Mutating a nanobody against a CBS domain protein

A lone tyrosine sits on a strand of the target site, among lysines and aliphatic side chains. The target is a CBS domain-containing protein from Candidatus Pacearchaeota, and the binder is a 125-residue nanobody, numbered sequentially rather than by an antibody scheme. All structures and binding effects here are computed, not measured.

Target sequence: MKVSQIMKKAYVIDSTLSLKEAAKIMSHKKIGGLLVINKDKIVGIITEGDIISSMSKSNAQVSTAMTKRVLSVSPDAEVDEVAKLMCENKIKRIPVIDNGKLLGLVKITDILGKTNSVEEGEFFFN

Starting nanobody: QVQLVESGGGSVQAGGSLRLSCAASGSGFSNFNLGWFRQAPGKEREGVAALDPSDGDTYYANSVKGRFTVSLDNAKNTVYLQMNSLKPEDTALYYCAALYLVLGRPPVPGRAAYWGQGTQVTVSA

Computed backbone of the complex, before any changes:
Amino acid sequence: MKVSQIMKKAYVIDSTLSLKEAAKIMSHKKIGGLLVINKDKIVGIITEGDIISSMSKSNAQVSTAMTKRVLSVSPDAEVDEVAKLMCENKIKRIPVIDNGKLLGLVKITDILGKTNSVEEGEFFFN
Amino acid sequence: QVQLVESGGGSVQAGGSLRLSCAASGSGFSNFNLGWFRQAPGKEREGVAALDPSDGDTYYANSVKGRFTVSLDNAKNTVYLQMNSLKPEDTALYYCAALYLVLGRPPVPGRAAYWGQGTQVTVSA
Repeated sequence: MKVSQIMKKAYVIDSTLSLKEAAKIMSHKKIGGLLVINKDKIVGIITEGDIISSMSKSNAQVSTAMTKRVLSVSPDAEVDEVAKLMCENKIKRIPVIDNGKLLGLVKITDILGKTNSVEEGEFFFN
Repeated sequence: QVQLVESGGGSVQAGGSLRLSCAASGSGFSNFNLGWFRQAPGKEREGVAALDPSDGDTYYANSVKGRFTVSLDNAKNTVYLQMNSLKPEDTALYYCAALYLVLGRPPVPGRAAYWGQGTQVTVSA
């Protein structure tokens, strides 16, 4: 099974957006995470959890609270291989990119039960 | 694997109207926002309007705001650009695109994953 068959819409914000603004977008779009870009490059991922952890700094930019380690996968990547990559690197969300173009997003929860090479317990990080 | 086919271009006099259509098909097009870009001769391609199909949020370039309206027919998987009060500077090749949007920012060509072939709009004085 290819990740292109299970990937979903990615929502993207600029790195200069405030944590407060990111929270409003998550609420409006009913989503728990956003990709963050700077000058057309994906530089991070910001989640509801990141915002909650930084509530006293709601006017700060998302870049101050986001996860900066962003790997990506091809749309042709196999789900089993992507699940292993996410587990090994302790990541829960990964953008799908082809020739520099963002096509979608895979969350680890979207692939649970679709792979026989990674167990759910392997997704408990830190 | 997303296909986009534009139609509805043509020639009109200044002050006239045109309606462009873009039929979307193929696997995965629901993962994208849909938008319109244009390219005048000797100019770079620029964003005109975009729409998020999931909630109907729209974006317009300042130069077309109030004159152009983007809309979606979900049943036909077709996005429209209604262009009113056309000006000679609106003359361009108009492209439909499947793209991600940076929320709070105008659409730019580098964010498009799939393009249509384009439809010509010519506005005479």

In the starting model, CDR1 and CDR2 meet that tyrosine, target Y11, along with target K9 and K29, while CDR3 runs beside target V12 to D14. Each step mutates the parent sequence, meaning the best design so far.

Step 1, F32E with R105Y, is predicted to be damaging. In CDR1, glutamate gives up the packing of F32 against target L103. In CDR3, tyrosine replaces neither the salt bridge from R105 to target D14 nor its hydrogen bond to target T16. Either loss could matter.

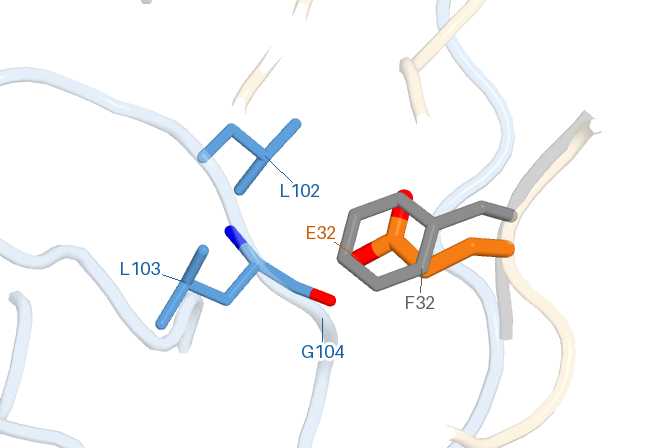
F32E beside target L102, L103 and G104, with the old side chain gray, the new one orange and target residues blue. Here and below, any dashes link polar atoms that lie close in one sampled model; a bond that most other predictions lack is treated as absent in the text.

Step 2 pairs F32H with Y100F and is inferior by the score. F100 in CDR3 still rests on target V12 and L102, while H32 trades packing against target L103 for a hydrogen bond to its backbone. That patch may prefer a nonpolar ring.

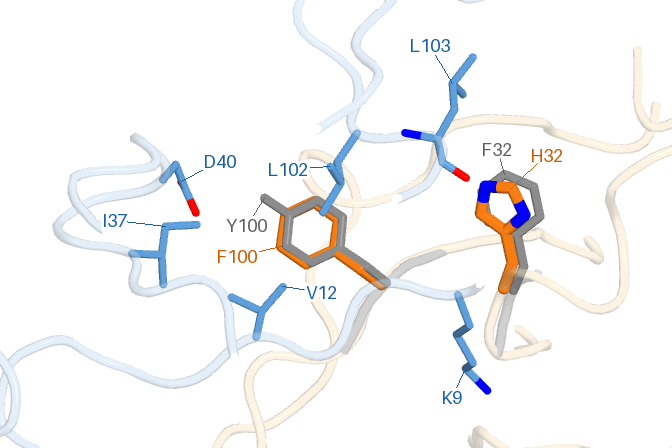
Y100F and F32H near target V12, L102 and L103.

Step 3 combines S30R, P53I, L103F and R105W, and the calculation strongly disfavors it. Binder positions 30 and 53 only graze target K9, before and after. F103 reaches target Y11, I25 and K29 but loses leucine's contact with target I13 and its backbone hydrogen bond to target V12. W105 holds no lasting contact. The larger rings may displace CDR3 from the strand.

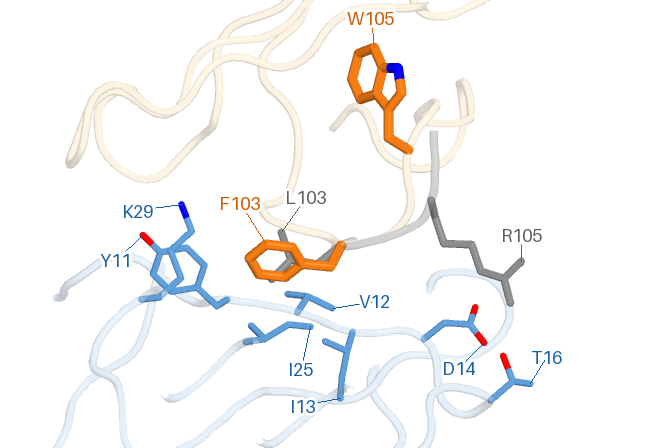
L103F and R105W among target Y11, V12, D14, I25 and K29.

In step 4, F32E with D57L is far inferior by the score. Neither new side chain settles on the target. Packing against target L103 disappears, as do the salt bridge from D57 in CDR2 to target K29 and its hydrogen bond to target H28, which a leucine side chain cannot make.

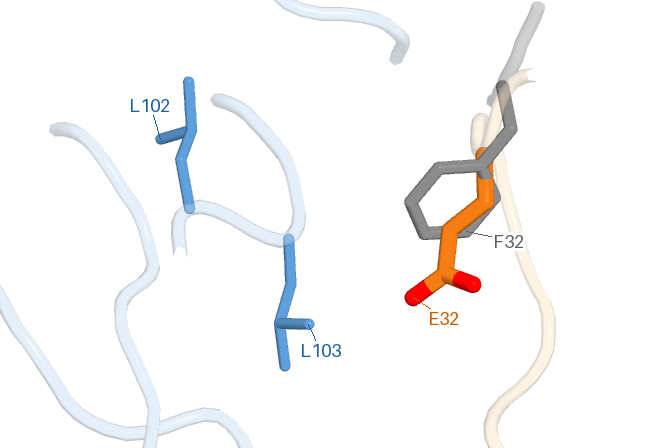
F32E near target L102 and L103.

Step 5, R105G with A112L, is disfavored by the calculation. L112 in CDR3 leans on target K101, where alanine made a backbone hydrogen bond. Glycine removes the arginine's links to target D14 and T16, and the new packing apparently does not compensate.

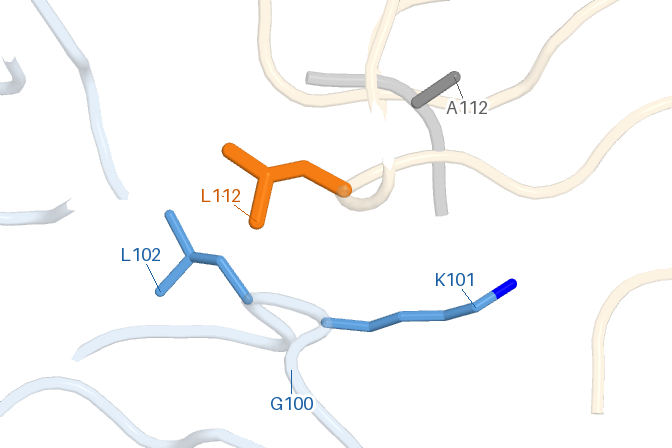
A112L near target G100, K101 and L102, with the old binder laid onto the new pose.

Step 6 makes P53R and V102T, a pair predicted to be very damaging. R53 barely reaches target K9, like the proline, but brings positive charge toward it. T102 touches target V12 and I13 and loses valine's contacts with target D14 and I37. Both charge repulsion and a hydroxyl in a nonpolar patch are plausible costs.

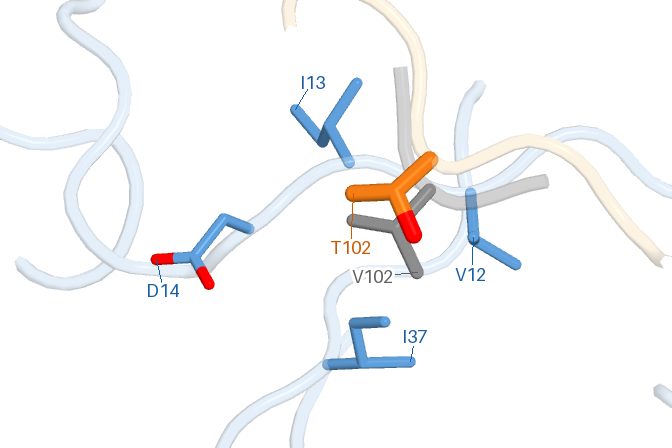
V102T among target V12, I13, D14 and I37.

Step 7, L103D with R105Y, is strongly disfavored by the calculation. D103 stays against target I25 and K29, but the backbone bond to target V12 is gone, and Y105 finds no stable partner. A carboxylate against isoleucine is probably costly even with a lysine nearby.

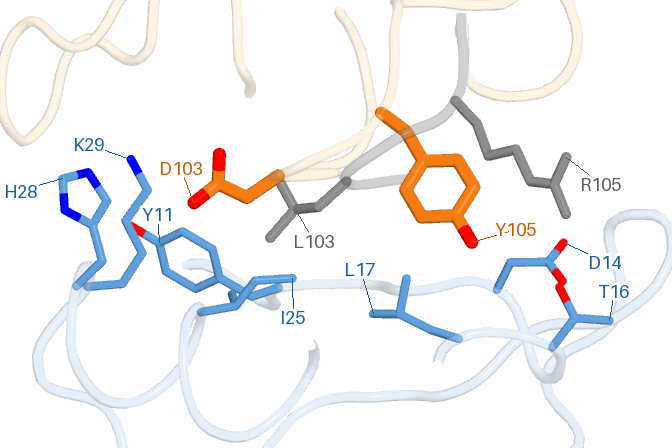
L103D and R105Y near target D14, T16, I25 and K29.

In step 8, L103Y with G110D is predicted to be tolerated, ranking about level with the parent sequence, which is retained. Y103 keeps the backbone bond to target V12 and contact with target I25, so a ring can fit here. D110 gains a backbone hydrogen bond to target K101 but approaches the like charge of target D40, and these effects may cancel.

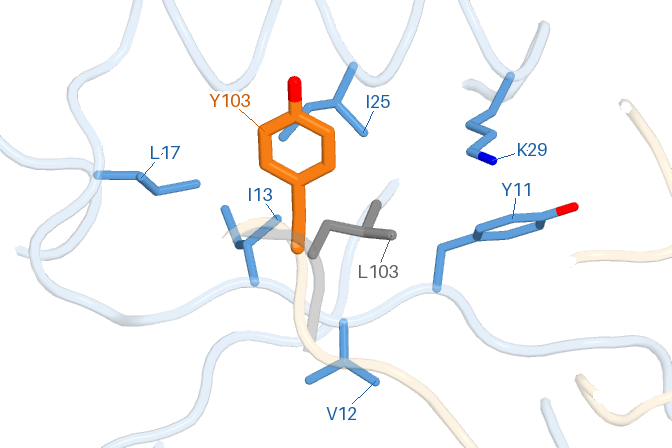
L103Y among target Y11, V12, I13, I25 and K29.

Step 9 brings N31G, D52Y, D57A and R105A and is far inferior by the score. No reliable pose emerges, so the new contacts are unknown. The mutations remove the asparagine lying along target M7 to K9 and side chains that formed salt bridges with target K9, K29 and D14.

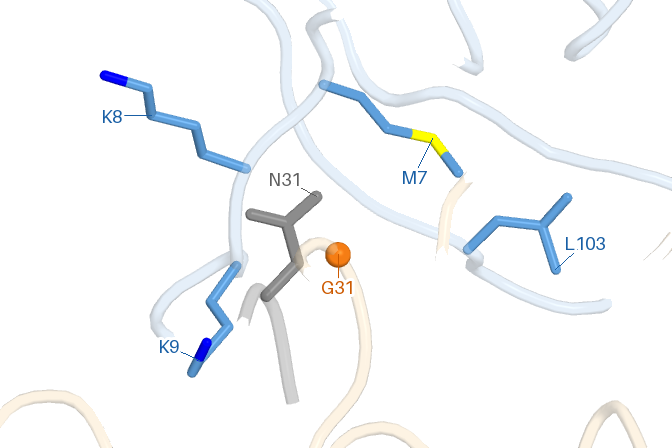
N31G with target M7, K8, K9 and L103.

Step 10, N33Y with D57R, is predicted to be severely damaging, and the binder's placement is again uncertain. N33 had a hydrogen bond to target K9, and D57 paired with target K29. Added bulk at one lysine and reversed charge at the other are possible causes.

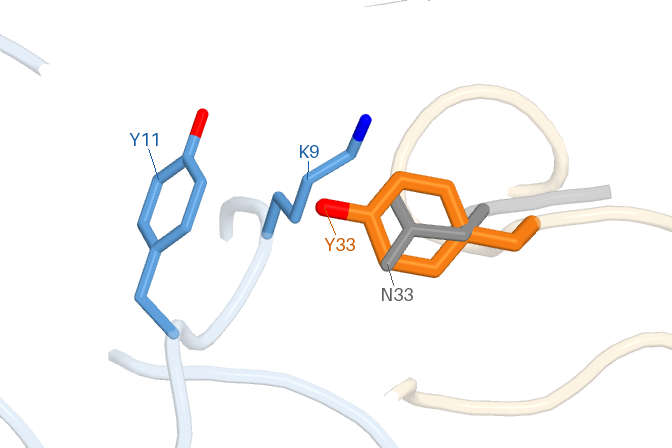
N33Y with target K9 and Y11.

Step 11 introduces S54G, Y100L, R105S and A112V, and the calculation disfavors the set. G54 loses the hydrogen bond to target Y11, and L100 keeps target L102 but leaves target V12. S105 and V112 make no persistent contact, so every mutated position gives something up.

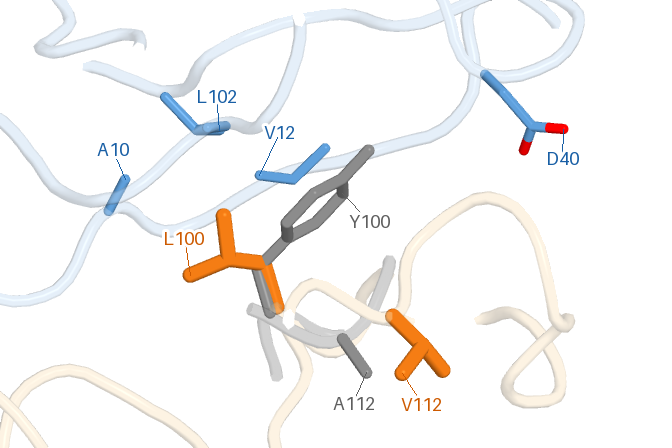
Y100L and A112V near target A10, V12, D40 and L102.

Step 12, S54D with A112T, is predicted to be advantageous, and both mutations enter the parent sequence. D54 keeps serine's hydrogen bond to target Y11 and adds a salt bridge to target K9. T112 lies against target K101 and hydrogen-bonds to the backbone of target L102. Binder Y59 also gains a hydrogen bond to target K29. The extra acid suits this basic surface, although its share of the gain is not isolated.

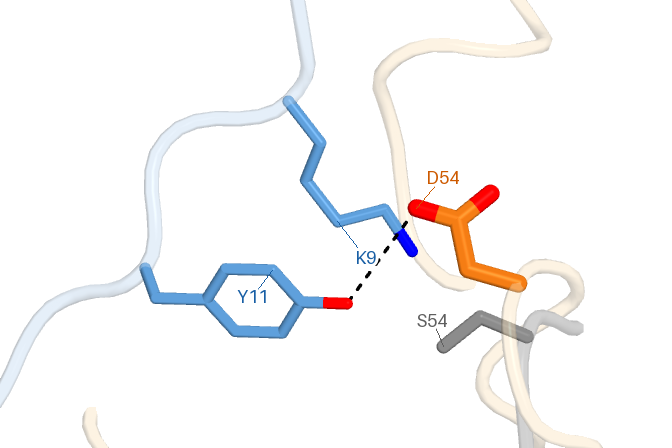
S54D beside target K9 and Y11.

In step 13, N31W with Y59D is far inferior to the new parent sequence by the score, and yields no trustworthy pose. N31 had touched target K8 and bonded to the backbone of target L103, while Y59 bonded to target K29. Tryptophan may be too large, or aspartate too short to stand in for tyrosine.

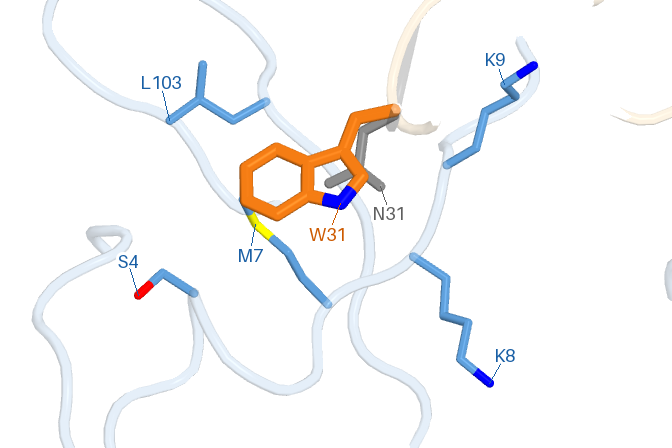
N31W with target S4, M7, K8, K9 and L103.

Step 14 combines N33D, Y100F, R111F and T112V. The calculation favors it, and all four are carried forward. D33 turns a hydrogen bond to target K9 into a salt bridge. Where R111 rested only on target D40, F111 also covers target V12, I37, I42 and L102, a nonpolar patch well suited to a ring. F100 shifts from target V12 and I37 toward target K9, A10 and L103, while V112 largely gives up threonine's contacts. The new charge pair and buried ring are the likeliest contributors.

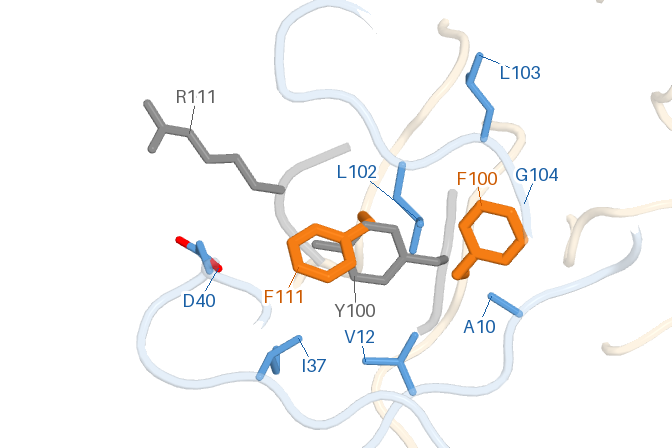
Y100F and R111F among target A10, V12, I37, D40, L102 and L103.

Step 15, F100A with L103P, is predicted to be damaging. A100 only brushes the surface that the ring covered. P103 stays on target I25 and K29 but loses target Y11 and the backbone bond to target V12, plausibly because proline has no amide hydrogen and constrains the loop.

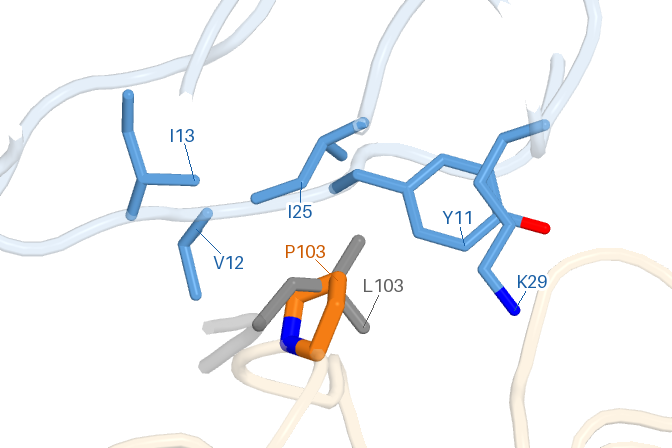
L103P among target Y11, V12, I13, I25 and K29.

Step 16 pairs D57Q with A113W and is strongly disfavored by the calculation. Q57 reduces the salt bridge with target K29 to a hydrogen bond and loses target H28. W113 still lies on target K101 but exchanges alanine's hydrogen bond there for one to the backbone of target L102, whose contact with binder F111 disappears. Lost charge and crowding could both contribute.

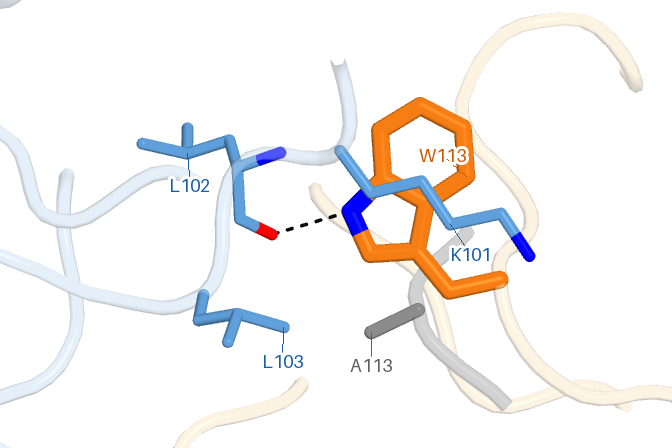
A113W beside target K101, L102 and L103.

Step 17, P53T with F100A, is superior by the score and becomes the parent sequence. T53 hydrogen-bonds to target K9, which proline hardly touched. A100 again surrenders the ring's packing, while binder D33 settles against target K9 and binder D52 against target Y11. These shifts also appear in step 15, which points to L103P as the liability there and suggests that the ring at position 100 is dispensable in this background.

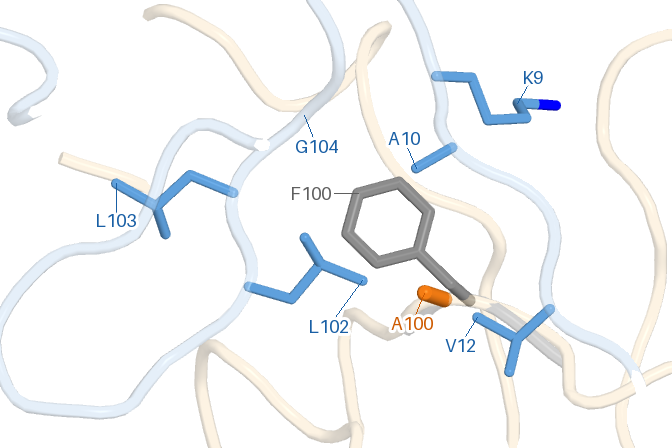
F100A near target K9, A10, V12, L102 and L103.

The best design carries N33D, P53T, S54D, Y100A, R111F and A112V. It is far superior to the start by the score, and its interface is predicted with confidence.

Final nanobody: QVQLVESGGGSVQAGGSLRLSCAASGSGFSNFDLGWFRQAPGKEREGVAALDTDDGDTYYANSVKGRFTVSLDNAKNTVYLQMNSLKPEDTALYYCAALALVLGRPPVPGFVAYWGQGTQVTVSA

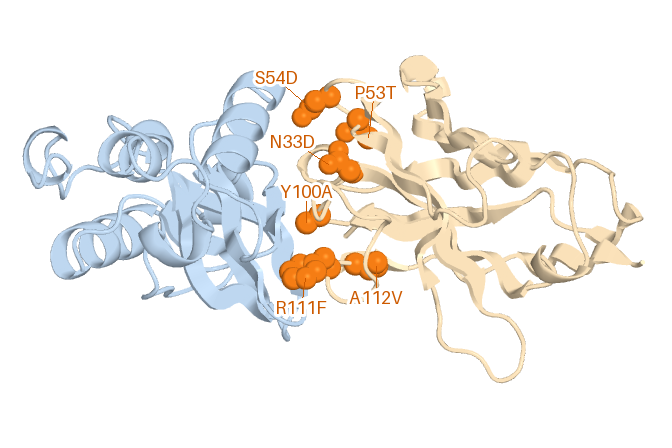
The final complex, with the target pale blue, the binder pale orange and side chains that differ from the start as orange spheres.

The predictions favor an acidic face around target K9 and K29. Binder aspartates at 33, 52 and 54 pair with the first lysine, helped by the T53 hydroxyl, and those at 52, 55 and 57 pair with the second, helped by Y59. They also favor nonpolar cover from CDR3, with V102 and F111 over target V12 and I37, and leucine at binder 103 against target I25 while its backbone bonds to target V12. Tyrosine appears tolerated at that position. At the edges, binder F32 covers target L103, and R105 bridges to target D14 and D40.

The predictions argue against removing the charge of D57 or R105, placing polar side chains at binder 32 or 102, bringing arginine toward the two lysines, and any residue at binder 103 that loses the backbone bond. Every step changes several residues, so these preferences are inferences from combinations of mutations.